Scientist: The target is SigE, an ECF RNA polymerase sigma factor from Parabacteroides, or possibly just one domain of it. The binder is an antibody Fv.

Target sequence: MPAYHDNESDTDVLKDFSEILFSNEETIPSPETEYLRSLVWTELEIALAELPPEQQEIFELTELDGILVKEISKTTGVSVNTLLSRKHYAVEHLRKRLAGLYQDILYS

Starting design: VH: EVQLQQSGAELVKPGASVKLSCTASGFTFTTHYMHWVKQRPEQGLEWIGRIYAGVGVTKYDPKFQGKATITADTSSNTAYLQLSSLTSEDTAVYYCARGTYMDYWGQGTTLTVSS VL: DIVLTQSQKFMSTSVGDRVSVTCKASQNIANTLAWYQQKPGQSPKALIYSASNRYSGVPDRFTGSGSGTDFTLTISNVQSEDLAEYFCQQGGPFSATFGGGTKLEIK

What is the site like?

Colleague: It is mostly helical, with many acidic side chains among hydrophobic and small polar ones. All the structures and effects we discuss are a model's predictions, plausible but unverified by measurement. H: and L: mark the antibody's heavy and light chains, each numbered sequentially, and residues without a prefix belong to the target.

Scientist: Does binding get worse or better with H:R50→Y + H:Y101→F?

Colleague: Far worse, the model predicts. In the starting design, H:R50 in CDR-H2 forms a salt bridge with E60, and H:Y101 in CDR-H3 rests against P53. The mutant cannot be placed reliably on the target, so its contacts are unknown. Losing a positive charge beside an acidic surface is a plausible cause, but the two substitutions cannot be separated. The starting design stays.

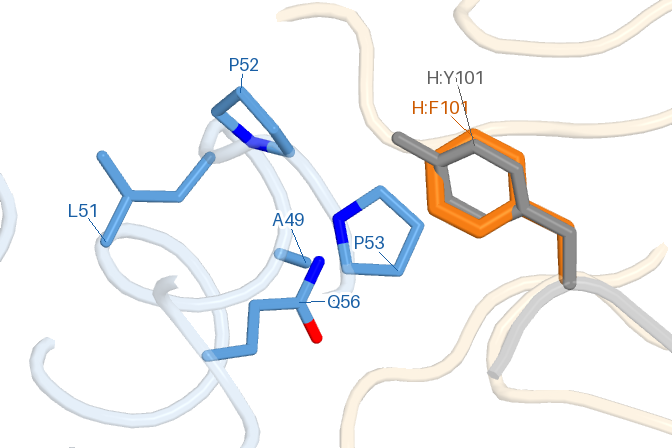
H:Y101→F near A49, L51, P53 and Q56, with the old side chain in gray, the new one in orange and target residues in blue. These views use one predicted model apiece and draw its polar contacts as dashes; a bond that most other predictions lack is treated as absent in the text.

Scientist: Is binding enhanced by H:Y52→D?

Colleague: No, it is predicted to be greatly diminished. This CDR-H2 tyrosine lies against E57 and L61, and with aspartate there, the model again finds no convincing arrangement. The substitution removes a broad ring and would put a negative charge near E57, both of which probably hurt. The tyrosine is kept.

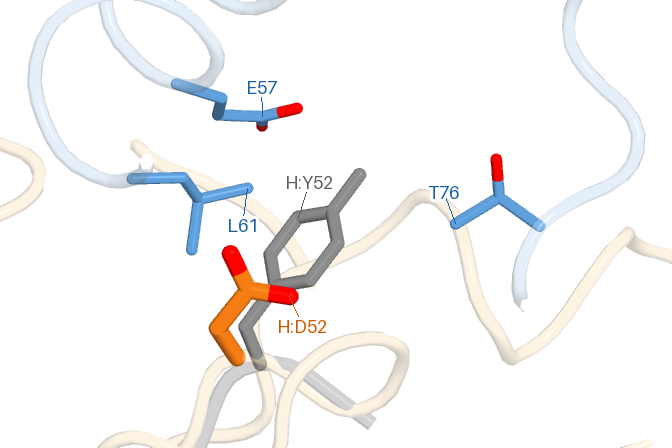
H:Y52→D, with the mutant laid onto the earlier design's pose beside E57, L61 and T76.

Scientist: In what direction, if any, would L:A30→T + L:P93→S move binding?

Colleague: Upward, by prediction. In CDR-L1, L:A30 only grazes I46, E50 and R97, whereas threonine sits against E50 and hydrogen-bonds to it. In CDR-L3, L:P93 packs against E45, L48 and E60, and serine trades that packing for a hydrogen bond to E60. Contact with I46 also passes from L:I29 to L:I2. Both substitutions offer a hydroxyl to a carboxylate, which may explain the gain, though neither can take the credit alone. This becomes the best design so far.

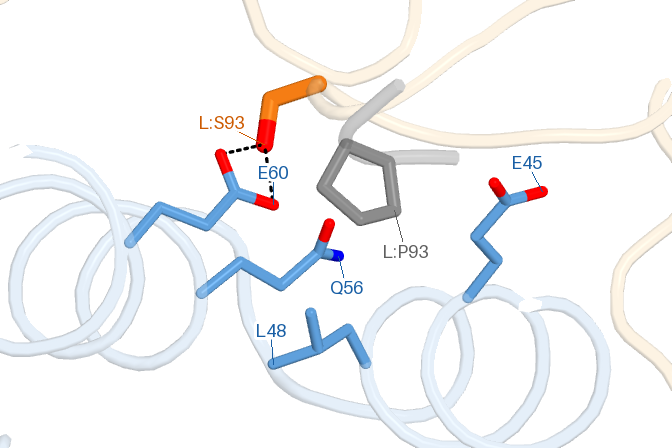
L:P93→S among E45, L48, Q56 and E60.

Scientist: Would leaving H:T100→R off the panel mean missing a better binder?

Colleague: No, drop it; predicted binding declines. H:T100 in CDR-H3 touches P53 and hydrogen-bonds to E57. Arginine still touches P53 but bonds to Q56 instead, forming no salt bridge despite the acids nearby. Elsewhere, L:F94 gains contact with L44 and L48, while H:Y101 loses a hydrogen bond to the backbone of L51. A short hydroxyl side chain seems better placed to reach E57.

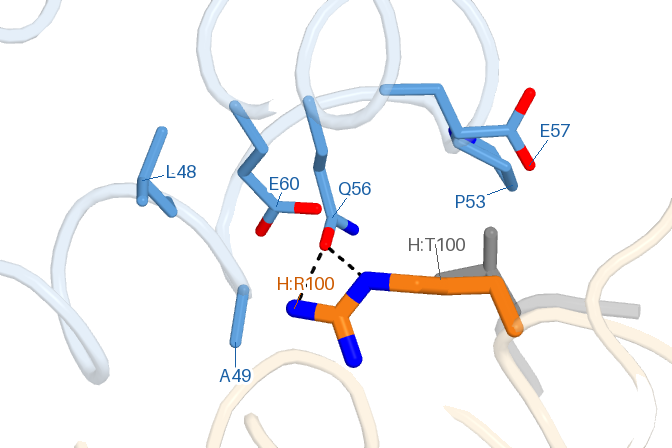
H:T100→R near P53, Q56, E57 and E60.

Scientist: Does H:Y52→M raise, lower or preserve binding?

Colleague: It lowers it in the model, so tyrosine stays. Methionine keeps the contact with L61 but gives up E57, and the bond from H:Y101 to L51 disappears too. A flexible hydrophobic chain apparently replaces only part of what the flat ring covers.

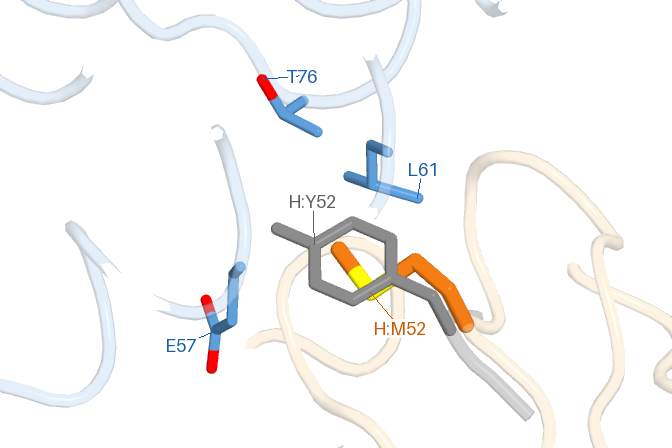
H:Y52→M beside E57, L61 and T76.

Scientist: Is binding worse or better with H:Y101→A?

Colleague: Most likely neither; the prediction is about the same. Tyrosine leans on P53 and bonds to the L51 backbone, while alanine makes no lasting contact. H:V55 picks up I72, and L:S95 loses a hydrogen bond to E45. The tyrosine's contacts look dispensable, which cautions against blaming other declines on the lost L51 bond. The best design so far is unchanged.

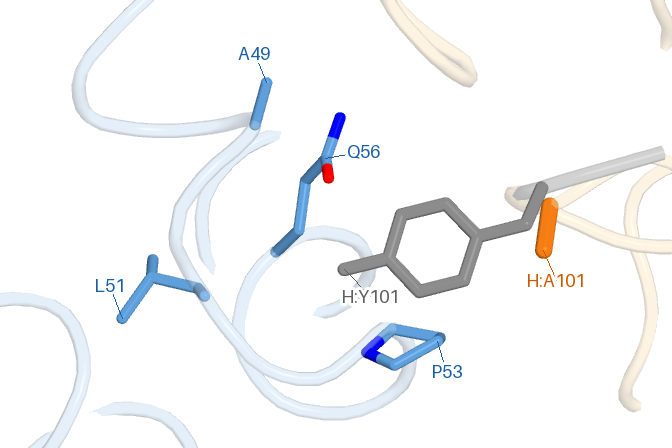
H:Y101→A near A49, L51, P53 and Q56.

Scientist: Does H:T100→S + H:Y101→S enhance binding?

Colleague: No, computed binding is essentially unaltered, and neither substitution is carried forward. H:S100 keeps the P53 contact and the hydrogen bond to E57, adding a backbone hydrogen bond with that same glutamate. H:S101 only brushes P53, and H:V55 lets go of I67. Serine preserves threonine's hydroxyl, which fits the idea that H:100 suits a small hydrogen-bond donor.

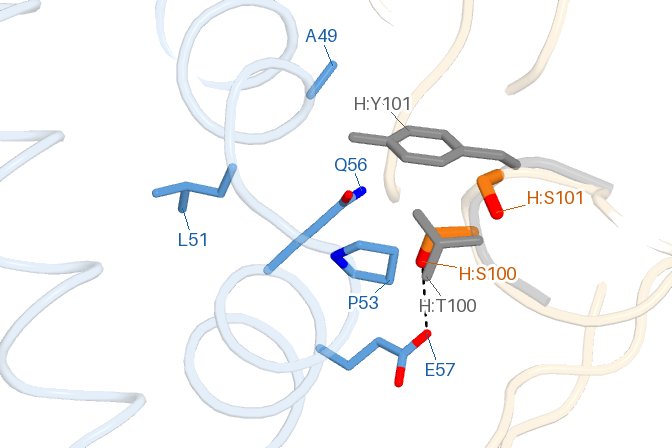
H:T100→S + H:Y101→S beside A49, L51, P53, Q56 and E57.

Scientist: Which way, if any, would H:Y33→F + L:G92→D move binding?

Colleague: Downward, the model suggests, so both are set aside. In CDR-H1, phenylalanine still lies against E57 but lacks the hydroxyl that H:Y33 offers to E60. In CDR-L3, glycine hardly reaches A49 and Q56; aspartate packs against both but brings its negative charge close to E60. H:Y52 also gains T76, and H:Y101 loses its L51 bond. E60 thus loses a donor and acquires a repelling neighbour, and either could account for the decline.

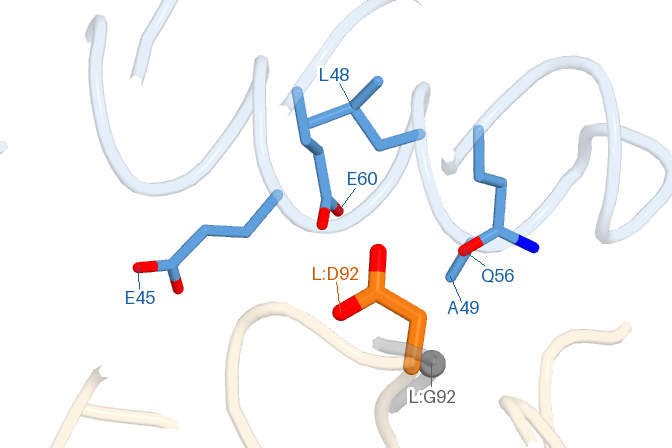
L:G92→D among E45, L48, A49, Q56 and E60.

Scientist: If L:F94→L were left off the panel, would we miss a better binder?

Colleague: Yes, keep it; it is predicted to bind better. This CDR-L3 phenylalanine contacts W41, E45 and L64. Leucine retains E45 and L64 and exchanges W41 for E60, while H:Y101 gains a hydrogen bond to the backbone of A49. The smaller, branched side chain may fit this hollow more comfortably than a rigid ring. It joins L:T30 and L:S93 in the best design so far.

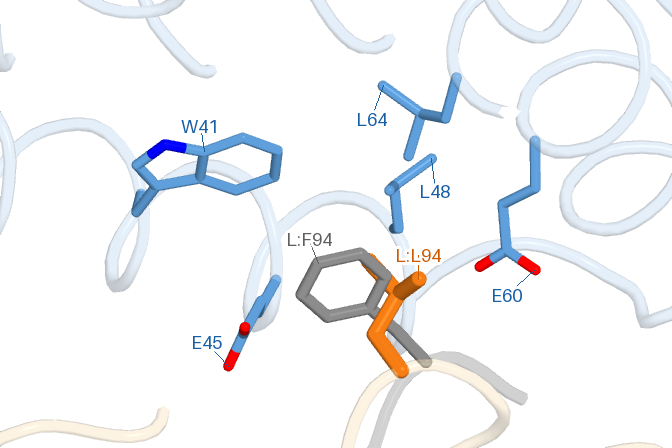
L:F94→L among W41, E45, L48, E60 and L64.

Scientist: Tell me whether H:V57→E raises, lowers or preserves binding.

Colleague: It lowers predicted binding, so valine remains. H:V57 in CDR-H2 rests on D65 and I67. Glutamate loses I67 and sets its charge beside D65. H:K59 gains a salt bridge with D65, but L:S93 loses a hydrogen bond to Q56. Repulsion and lost hydrophobic contact probably outweigh the added bridge.

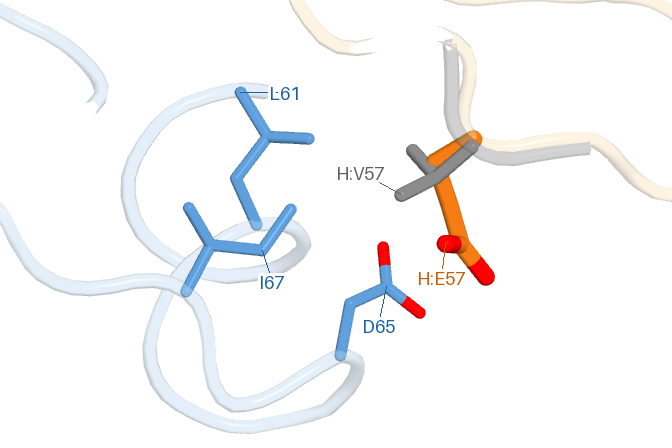
H:V57→E beside L61, D65 and I67.

Scientist: Does binding get worse or better with H:T30→S?

Colleague: Neither, as far as the model can tell. Threonine and serine alike just skim T75 and T76 from CDR-H1, so the missing methyl group presumably has little to do at this edge of the interface. Threonine stays.

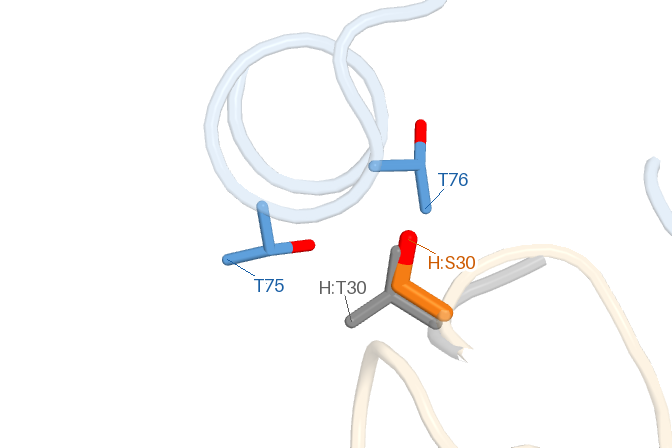
H:T30→S near T75 and T76.

Scientist: Is binding enhanced in the H:Y52→K mutant?

Colleague: No, it is expected to be diminished. Lysine keeps L61 and replaces the ring's packing against E57 with a salt bridge. H:K59 also pairs with D65 and L:L94 reaches L48, while H:Y101 loses its A49 bond. Even a complementary charge falls short here. Together with aspartate and methionine, that suggests the tyrosine's shape matters, and it is retained.

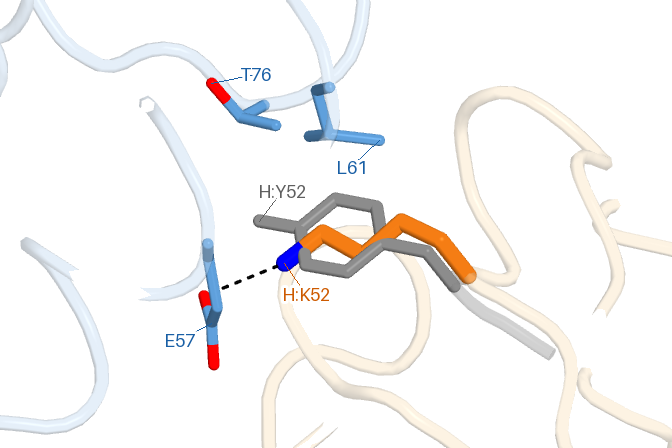
H:Y52→K beside E57, L61 and T76.

Scientist: In what direction, if any, does H:V57→I + L:L94→Y take binding?

Colleague: Downward in the prediction, and neither is adopted. Isoleucine touches D65 and I67 just as valine does. Tyrosine at L:94 keeps E60 and L64 but swaps E45 for W41. That echoes the earlier preference for leucine over an aromatic ring, although the extra bulk at H:57 could also contribute.

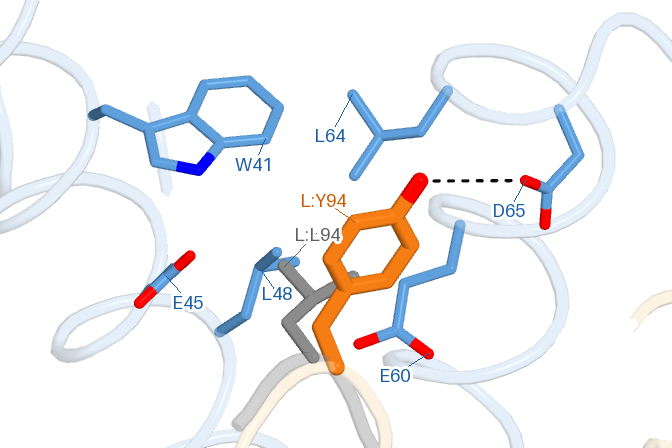
L:L94→Y among W41, E45, L48, E60, L64 and D65.

Scientist: Would dropping L:N28→A + L:S95→L mean missing a better binder?

Colleague: No, drop it; modelled binding declines. At L:28 in CDR-L1, both side chains scarcely reach I46. At L:95 in CDR-L3, leucine replaces serine's hydrogen bond to E45 with simple packing. L:I2 gains T42, and L:Q27 and L:I29 gain I46, but H:Y101 loses its bonds to the A49 and L51 backbones. Covering a carboxylate without offering it a donor may be costly, though this pair does not isolate that effect.

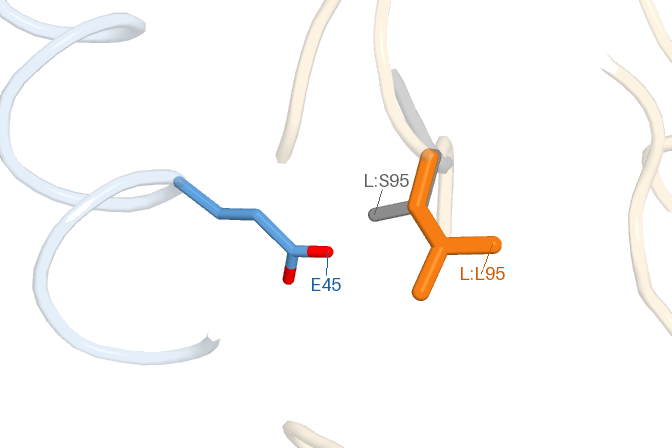
L:S95→L beside E45.

Scientist: Does H:Y101→L + L:Q27→Y + L:Q90→K raise, lower or preserve binding?

Colleague: It raises it, according to the model, and all three are kept. In CDR-L1, L:Q27 only grazes T42 and I46, whereas tyrosine lies across T42, E43 and I46 and hydrogen-bonds to E43; L:I2 meanwhile loses I46. H:L101 keeps P53 but gives up the tyrosine's packing against A49 and its hydrogen bonds to Q56 and the A49 and L51 backbones. L:90 in CDR-L3 remains marginal, near I46 and now also E45. The new ring at L:27 is an appealing explanation, but the gain belongs to the three together.

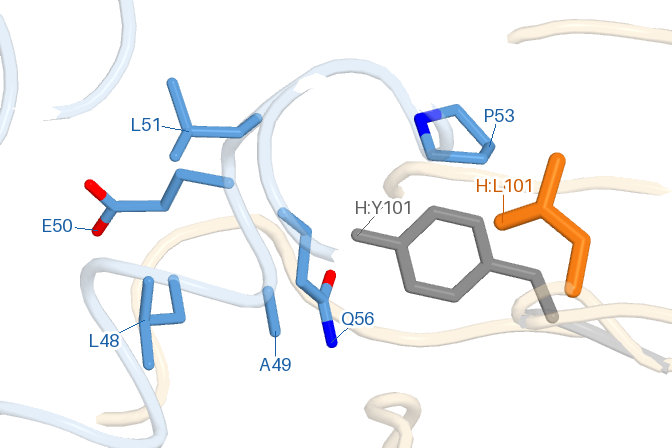
H:Y101→L near A49, L51, P53 and Q56.

Scientist: Which design is best overall?

Colleague: The one carrying H:Y101→L + L:Q27→Y + L:A30→T + L:Q90→K + L:P93→S + L:F94→L. It is predicted to bind far better than the start, and its interface is modelled with confidence.

Final design: VH: EVQLQQSGAELVKPGASVKLSCTASGFTFTTHYMHWVKQRPEQGLEWIGRIYAGVGVTKYDPKFQGKATITADTSSNTAYLQLSSLTSEDTAVYYCARGTLMDYWGQGTTLTVSS VL: DIVLTQSQKFMSTSVGDRVSVTCKASYNITNTLAWYQQKPGQSPKALIYSASNRYSGVPDRFTGSGSGTDFTLTISNVQSEDLAEYFCQKGGSLSATFGGGTKLEIK

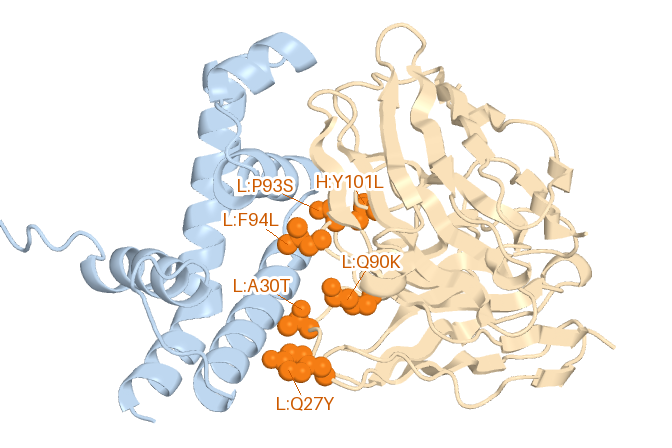
The whole final complex, with the target in pale blue, the binder in pale orange and the side chains that differ from the start as orange spheres.

Scientist: So what does this target want from a binder?

Colleague: The predictions favor neutral hydrogen-bond donors facing its glutamates: H:Y33 and L:S93 at E60, threonine or serine at H:100 for E57, L:T30 at E50, L:S95 at E45 and L:Y27 at E43. Most of these are seen only in combined substitutions, so the pattern is firmer than any single assignment. For packing, they favor tyrosine at H:52 across E57 and L61, a small hydrophobe such as valine at H:57 against I67, and leucine at L:94 against L64. H:101 appears to tolerate smaller side chains, and H:30 accepts serine.

They argue against acidic side chains near E57, E60 or D65, against stripping hydroxyls that meet a carboxylate, and against an aromatic ring at L:94. Nor is positive charge a shortcut on this acidic surface: lysine at H:52 and arginine at H:100 both weaken predicted binding, which suggests that shape and reach count for more at those positions.